# A nanobody against a leech ETS domain

A protein surface that mixes hydrocarbon, aromatic and polar groups poses a problem of balance. A binder must cover the nonpolar parts, compensate any polar group it deprives of water, and do both from a single orientation. The surface in this case belonged to an ETS domain-containing protein from the leech Helobdella robusta, and the binder was a nanobody.

Target sequence: GCSGQIQLWQFLLELLSDAGNSNFISWEGDGGEFKLVDPDEVARKWGEKKSKPNMNYDKLSRALRYYYDKNIMAKVQGKRYAYKFDFVGLAQALQPPSTNG

Starting nanobody: QVQLQESGGGLVQPGGSLRLSCAASGSVDDIFLTGWYRQPPGKQREWVATIINATNINYADSVKGRFAISRDNAKNTVYLQMNDLKPEDTAVYYCNAPHKGSASWGQGTQVTVSS

Co-folded model of the target and the binder:
Amino acid sequence: GCSGQIQLWQFLLELLSDAGNSNFISWEGDGGEFKLVDPDEVARKWGEKKSKPNMNYDKLSRALRYYYDKNIMAKVQGKRYAYKFDFVGLAQALQPPSTNG
Amino acid sequence: QVQLQESGGGLVQPGGSLRLSCAASGSVDDIFLTGWYRQPPGKQREWVATIINATNINYADSVKGRFAISRDNAKNTVYLQMNDLKPEDTAVYYCNAPHKGSASWGQGTQVTVSS
Repeated sequence: GCSGQIQLWQFLLELLSDAGNSNFISWEGDGGEFKLVDPDEVARKWGEKKSKPNMNYDKLSRALRYYYDKNIMAKVQGKRYAYKFDFVGLAQALQPPSTNG
Repeated sequence: QVQLQESGGGLVQPGGSLRLSCAASGSVDDIFLTGWYRQPPGKQREWVATIINATNINYADSVKGRFAISRDNAKNTVYLQMNDLKPEDTAVYYCNAPHKGSASWGQGTQVTVSS
């Protein structure tokens, strides 16, 4: 399969690892919770990284919903634009398949 | 590929300290994120701490203020300094390093906190 492409979860963690990005994305709460302080700016930066000039928050949010289904992250109930990484689920989802091929 | 080896576990009294090591070998230049996880007896594996780009650090609430994660780039090793250990910290501890859409687990090291 294809290799070398950055995944959205990795991109978000790269942004979060730099405090200079706190105006549009920041860790909040405990245990991996974060907020898209400026969701449109996060989407624009994701589009730049992927060379997709039509990226927007609607498309980004659909990708984040996929992560809920895969136990990679969850939506924080009652907080707008707030999400929480599930680092166990992330690590489990990234395990190689049991079958080679 | 990346291979991980945990070490430093043992038996310790409550209030004691241990330092765990997660030594990485293989294609280590691509490691972006390393995490510590633990599996208590009879429970599911749970997250303990993560270090991202060697500088950004997050902890589970249950270990904040007692555990410290760090990275020595020259040795390709991530450490977990565990202080003020409690019986509930008893678990097999694992490290994990997501890498290019996959992740590597170590074999685990046992930590037992018992008086």

Residues are numbered sequentially along each chain, without an antibody numbering scheme. All structures were modelled, and the effect of each mutation was inferred from the predicted interface rather than measured.

In the starting model, the nanobody used both its framework and its three CDR loops. They met helical parts of the target around Q10 to S17 and F87 to L94, a strand bearing W27, and the loop at D30 and G31. Each trial changed one residue of the parent sequence, meaning the best design up to that point, and was compared with it.

Trial 1. A103M, in CDR3, was predicted to be very harmful. The alanine had rested against target L94 and shared a backbone-to-backbone hydrogen bond with it. With methionine, the model could not place the nanobody reliably. Backbone pairing requires two chains to approach closely, and the longer side chain may have prevented this, even though its chemistry suits a leucine neighbor.

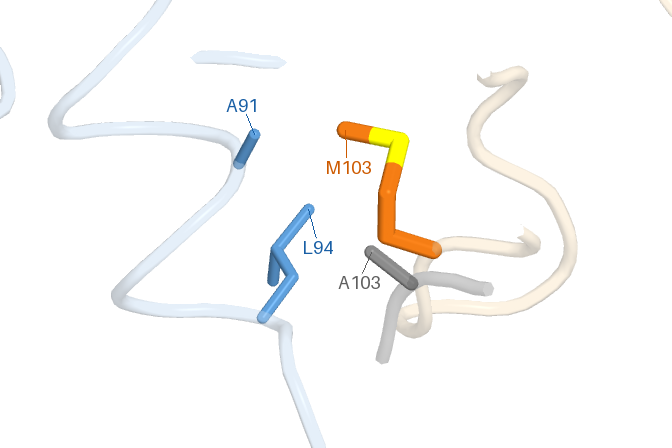
A103M near target A91 and L94, with the old side chain in gray, the new one in orange and target residues in blue. Here and below, any dashes link polar atoms that lie close in one sampled model; the text goes by what most predictions agree on, which may be fewer bonds.

Trial 2. F32R, in CDR1, was also predicted to do serious harm. The phenylalanine ring had lain against Q10 and L13 on a target helix, whereas the arginine variant had no dependable binding orientation. The spot probably called for a broad nonpolar face, which a flexible, charged side chain supplies poorly.

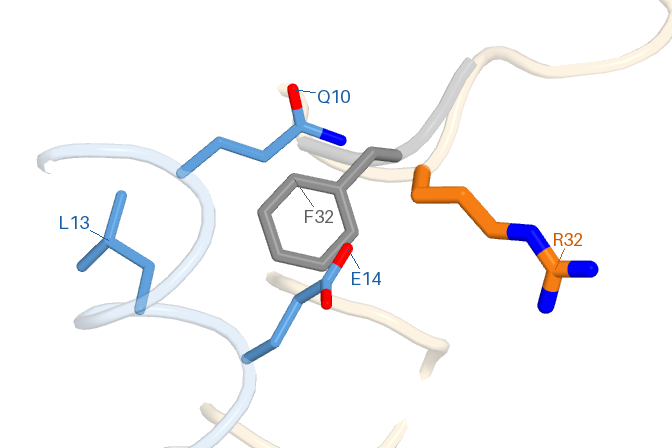
F32R near target Q10, L13 and E14, with the variant laid onto the parent's pose.

Trial 3. The CDR2 mutation N56I was predicted to be harmful. The asparagine had touched target S17 and formed a hydrogen bond with target W27. Isoleucine touched both residues but could not form the bond. A bulky, wholly nonpolar group may have been ill suited to this partly polar spot, although the contacts did not establish that the lost bond was to blame.

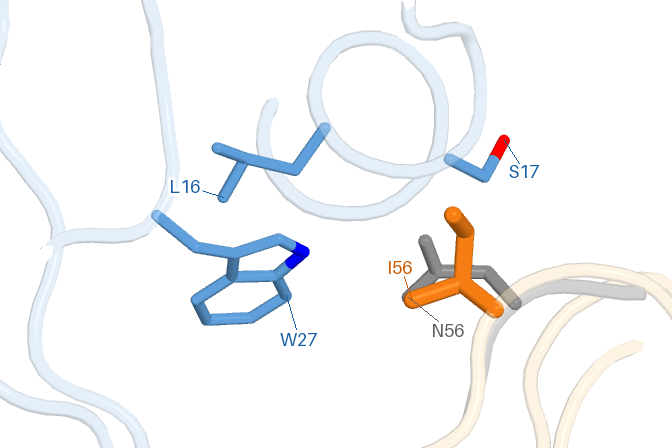
N56I beside target L16, S17 and W27.

Trial 4. For F32T, the prediction was a harmful effect. The ring's contacts with target Q10 and L13 disappeared, and the nanobody took up a different pose, in which the threonine formed a hydrogen bond with target W27. That bond thus belonged to another arrangement and was no simple addition to the old one. Taken with arginine, the result suggested that the large nonpolar ring helped to locate CDR1.

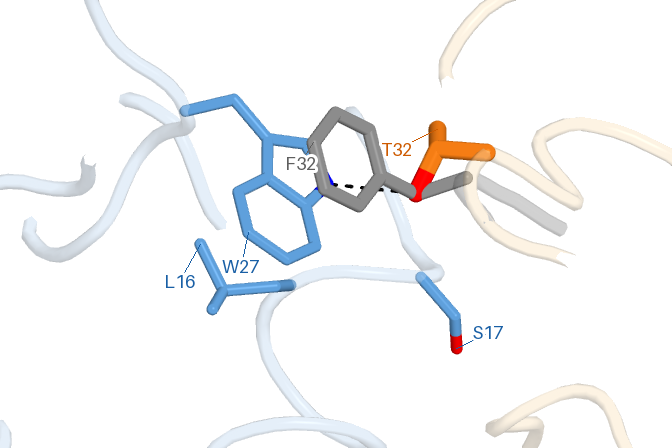
F32T with target L16, S17 and W27, the parent binder laid onto the new pose.

Trial 5. N96K, at the base of CDR3, was predicted to be severely harmful. The asparagine had only grazed target A91, yet with lysine no credible complex emerged. So faint a contact could not explain the loss. The asparagine may have helped to shape its own loop or the surface beside it.

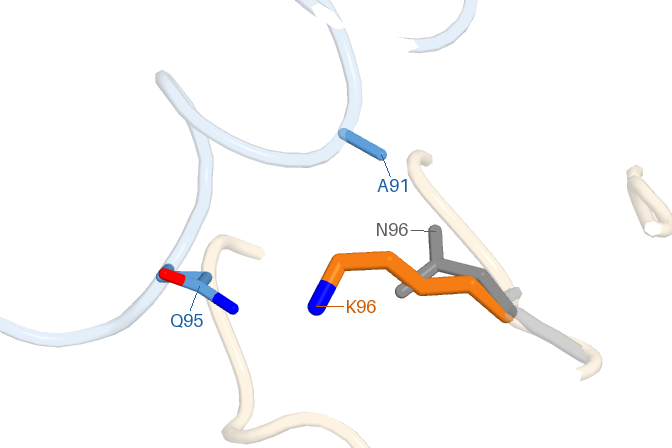
N96K near target A91 and Q95, with the variant laid onto the parent's pose.

Trial 6. S102R, in CDR3, was predicted to be helpful. The serine had just reached target L94, and the arginine brushed both L94 and target P96. Elsewhere, binder N96 settled against target A91. No salt bridge appeared, so any benefit may have come from the longer reach or a small adjustment of the loop. The variant became the parent sequence.

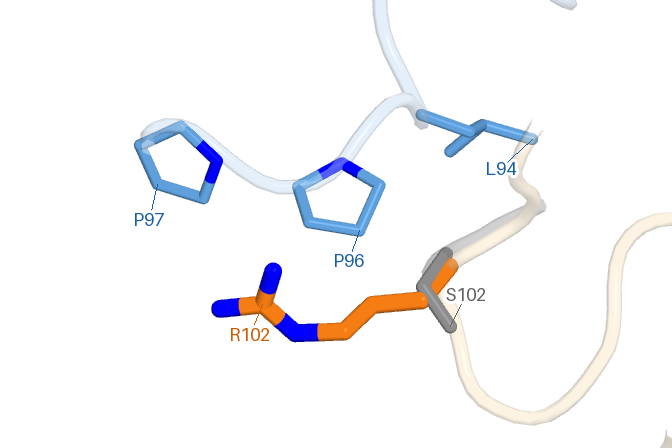
S102R beside target L94, P96 and P97.

Trial 7. A very harmful effect was predicted for P98I, also in CDR3. Isoleucine touched the same target residues as proline had, W9 and L94, but the pose shifted. Binder F32 left target Q10, and binder Y37 left target F87 and V88 for A91, while binder W47 and I52 gained contacts with target V88 and F87, respectively. Proline restricts the backbone as well as offering a compact nonpolar surface, and isoleucine probably could not reproduce that geometry.

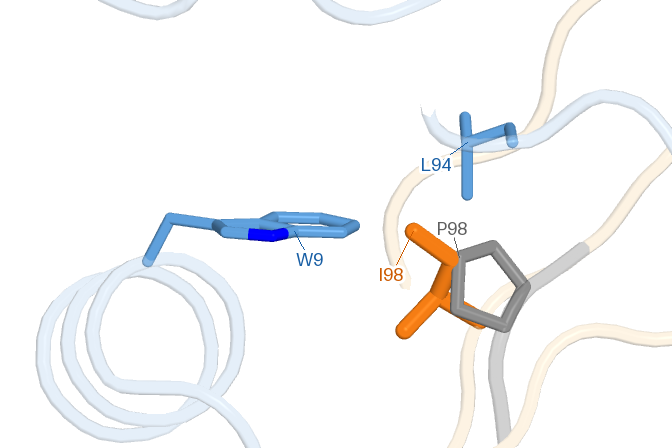
P98I with target W9 and L94, the parent binder laid onto the new pose.

Trial 8. A103N was predicted to be strongly harmful. In this parent, the alanine lay against target L94 and made backbone-to-backbone hydrogen bonds with L94 and Q95. Asparagine bonded to the backbone of L94, but the close packing and the link to Q95 were gone. The nanobody shifted, and its Y37 lost both its hydrogen bond to the backbone of target F87 and its packing with F87 and V88. Since a polar and a nonpolar replacement had both fared badly, size was the likeliest common cause.

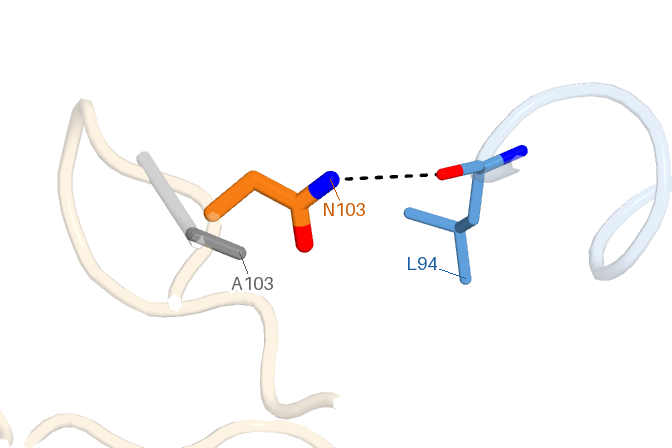
A103N with target L94, the parent binder laid onto the new pose.

Trial 9. In CDR2, N53G was predicted to cause great harm. The asparagine had sat against target S17 and formed a hydrogen bond with it, whereas glycine made no lasting contact. The pose moved: binder F32 slid from target Q10 toward S17, and binder Y37 lost its hold on target F87. The amide seemed to help fix the alignment of the whole interface, though the flexibility of glycine may also have mattered.

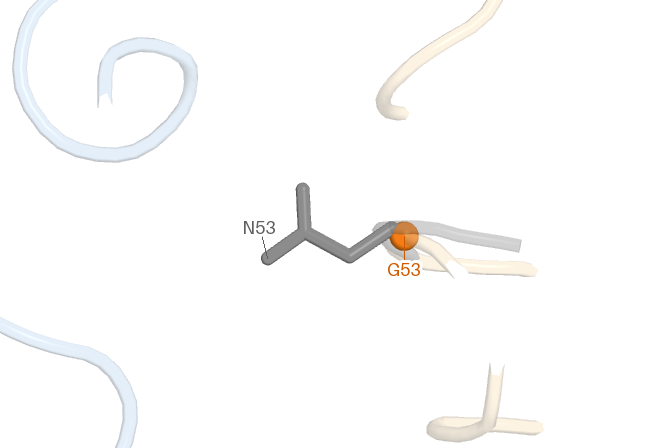
Close-up of N53G, with the parent binder laid onto the new pose.

Trial 10. The CDR2 mutation T55R was predicted to be helpful. Threonine had made no consistent contact, while arginine reached the backbone of target S17 and formed a hydrogen bond there. Binder N96 meanwhile eased away from target A91. A long hydrogen-bond donor suits the end of a helix, where backbone carbonyls often lack partners, and this may have accounted for the gain. R55 joined R102 in the parent sequence.

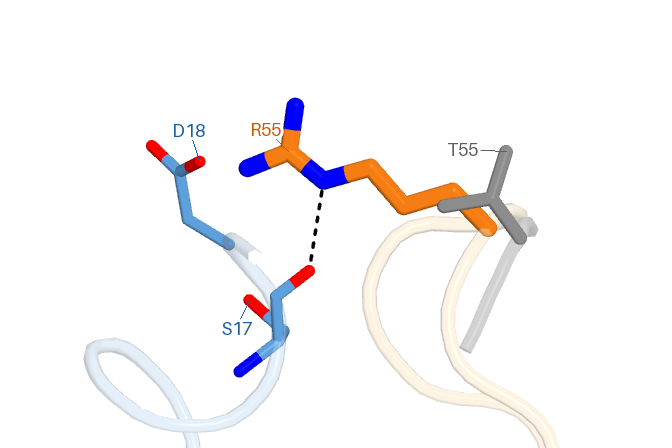
T55R beside target S17 and D18.

Trial 11. R102Y was predicted to be harmful. The arginine now lay against target P96, as did the tyrosine that replaced it, and binder N96 regained its contact with target A91. These contacts did not explain the decline. Aromatic rings often pair well with proline, but flexibility or positive charge may have counted for more at this edge.

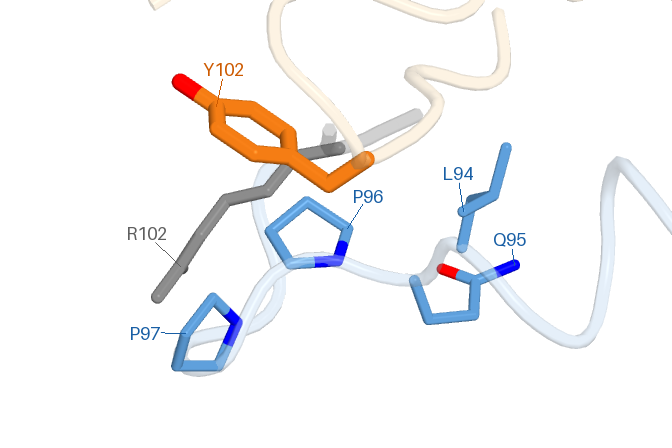
R102Y beside target L94, Q95, P96 and P97.

Trial 12. With N96G, the predicted harm was large. The asparagine again had only a marginal contact with target A91, and its removal left the model without a trustworthy pose. Both lengthening and deleting this side chain had now been costly, which pointed to a structural role in the nanobody more than to direct recognition.

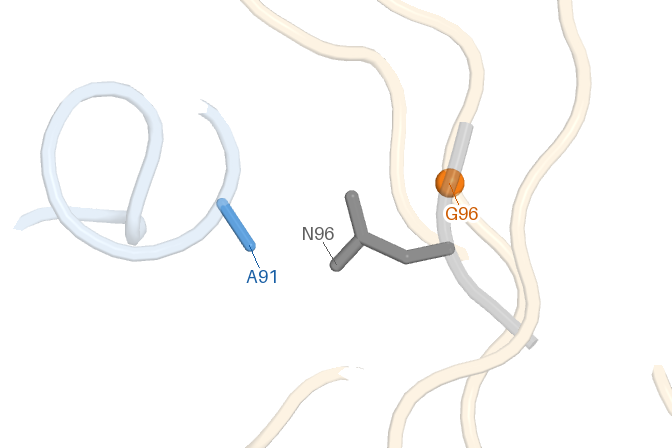
N96G near target A91.

Trial 13. N53L was predicted to be very harmful. Leucine is close to asparagine in size and shape but cannot form its hydrogen bond with target S17, and the variant could not be placed with confidence. Together with the glycine result, this suggested that the position needed the polar amide itself, and that filling the space was insufficient.

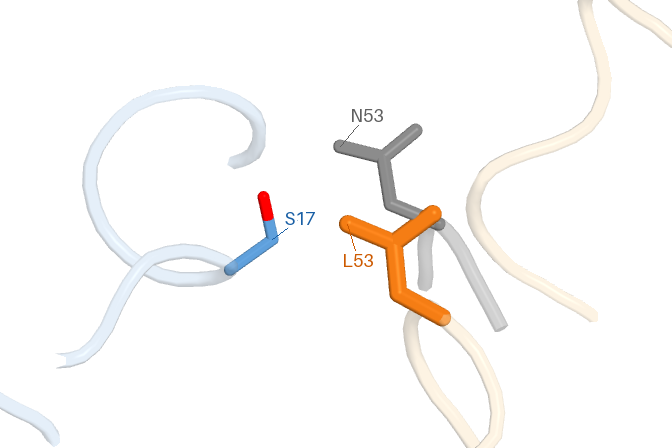
N53L near target S17.

Trial 14. N56T was predicted to be helpful. Threonine kept the asparagine's contacts with target S17 and W27, though not its hydrogen bond to W27. Binder I52 moved from S17 to W27, binder Y37 reached target A91, and binder N58 met target D30. Binder D61 drew away from the like-charged D30, and binder R55 lost its backbone bond to S17. Neither lost bond was therefore indispensable. Isoleucine had been tried in an earlier parent, but the contrast suggested that a small, partly polar residue let CDR2 settle better. T56 was carried forward.

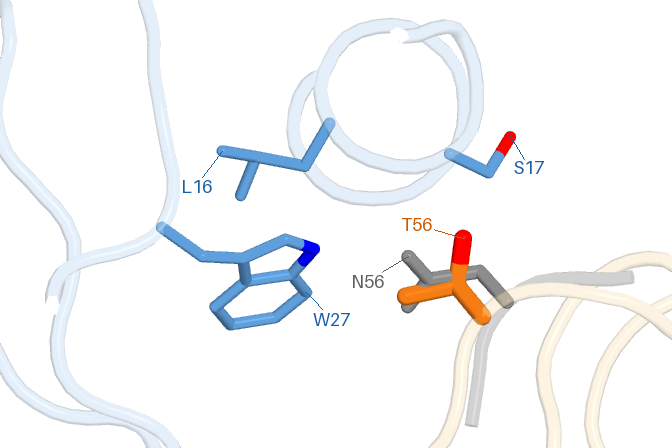
N56T beside target L16, S17 and W27.

Trial 15. For N58L, next to that position, the predicted effect was helpful. The asparagine had touched target W27, D30 and G31, with hydrogen bonds to the backbone of G31 and G32. Leucine gave up the loop and lay against target W27 and F87. Binder Y37, T50 and N53 lost packing with target A91, F87 and S17, respectively, and binder D61 came near D30 again. Nonpolar contact with the aromatic pair apparently outweighed these costs, perhaps because the amide's bonds had merely replaced bonds to water. L58 entered the parent sequence.

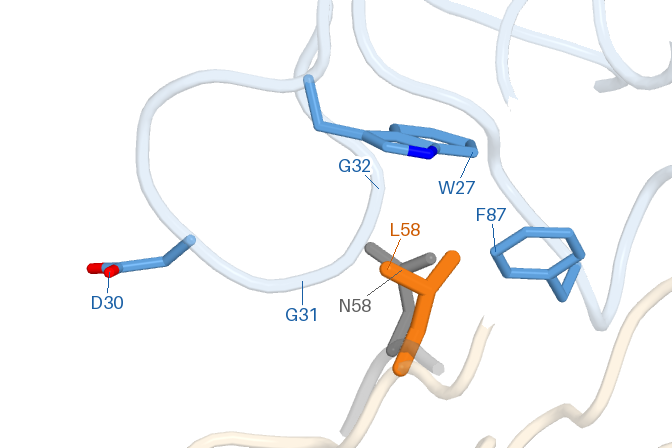
N58L among target W27, D30, G31, G32 and F87.

Trial 16. K100G, in CDR3, was predicted to be harmful. Neither lysine nor glycine made a persistent contact with the target, and the only change was added packing between binder A103 and target L94. The contacts thus offered no explanation, although glycine could have loosened the loop. The parent sequence kept its lysine.

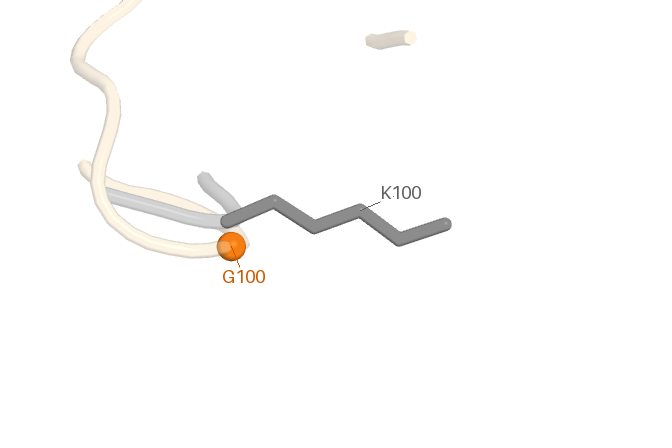
Close-up of K100G in the nanobody.

The best design overall came from trial 15 and carried T55R + N56T + N58L + S102R. Its modelled interface was confident, and it was predicted to be far better than the starting nanobody.

Final nanobody: QVQLQESGGGLVQPGGSLRLSCAASGSVDDIFLTGWYRQPPGKQREWVATIINARTILYADSVKGRFAISRDNAKNTVYLQMNDLKPEDTAVYYCNAPHKGRASWGQGTQVTVSS

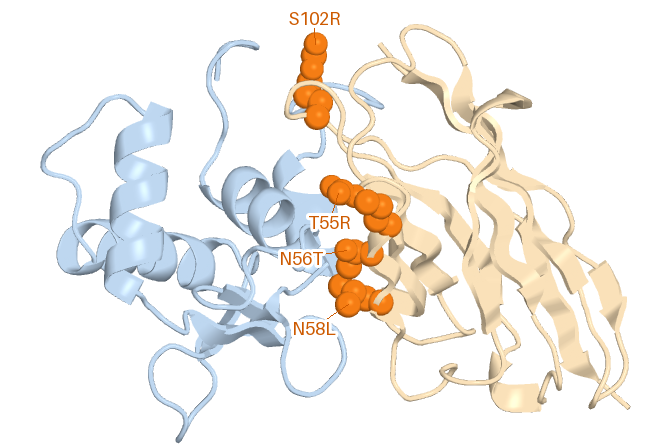
The final complex, with the target in pale blue, the binder in pale orange and the side chains that differ from the start as orange spheres.

For this target, the predictions favored nonpolar coverage held in register by well-placed polar groups. Binder F32 supplied an aromatic face for target Q10, L13 and E14, and L58 supplied an aliphatic one for target W27 and F87. Near target S17 and W27, the preferred residues were a hydrogen-bonding amide at binder position 53 and a small threonine at 56. In CDR3, the models favored proline at 98 against target W9 and L94, alanine at 103 for backbone pairing with L94, and asparagine at 96. Arginine suited the peripheral positions 55 and 102, although neither formed a salt bridge. Binder Y37, W47, I52 and W105 completed the interface, covering target W27, G31, F87, V88, A91 and Q95, but were never varied.

The predictions argued against enlarging binder A103, replacing F32 with a polar or charged residue, removing the amide of N53, or exchanging N96 or P98. They also disfavored isoleucine at 56, tyrosine at 102 and glycine at 100. The mutations that displaced the nanobody all fared worse, even when they created new contacts.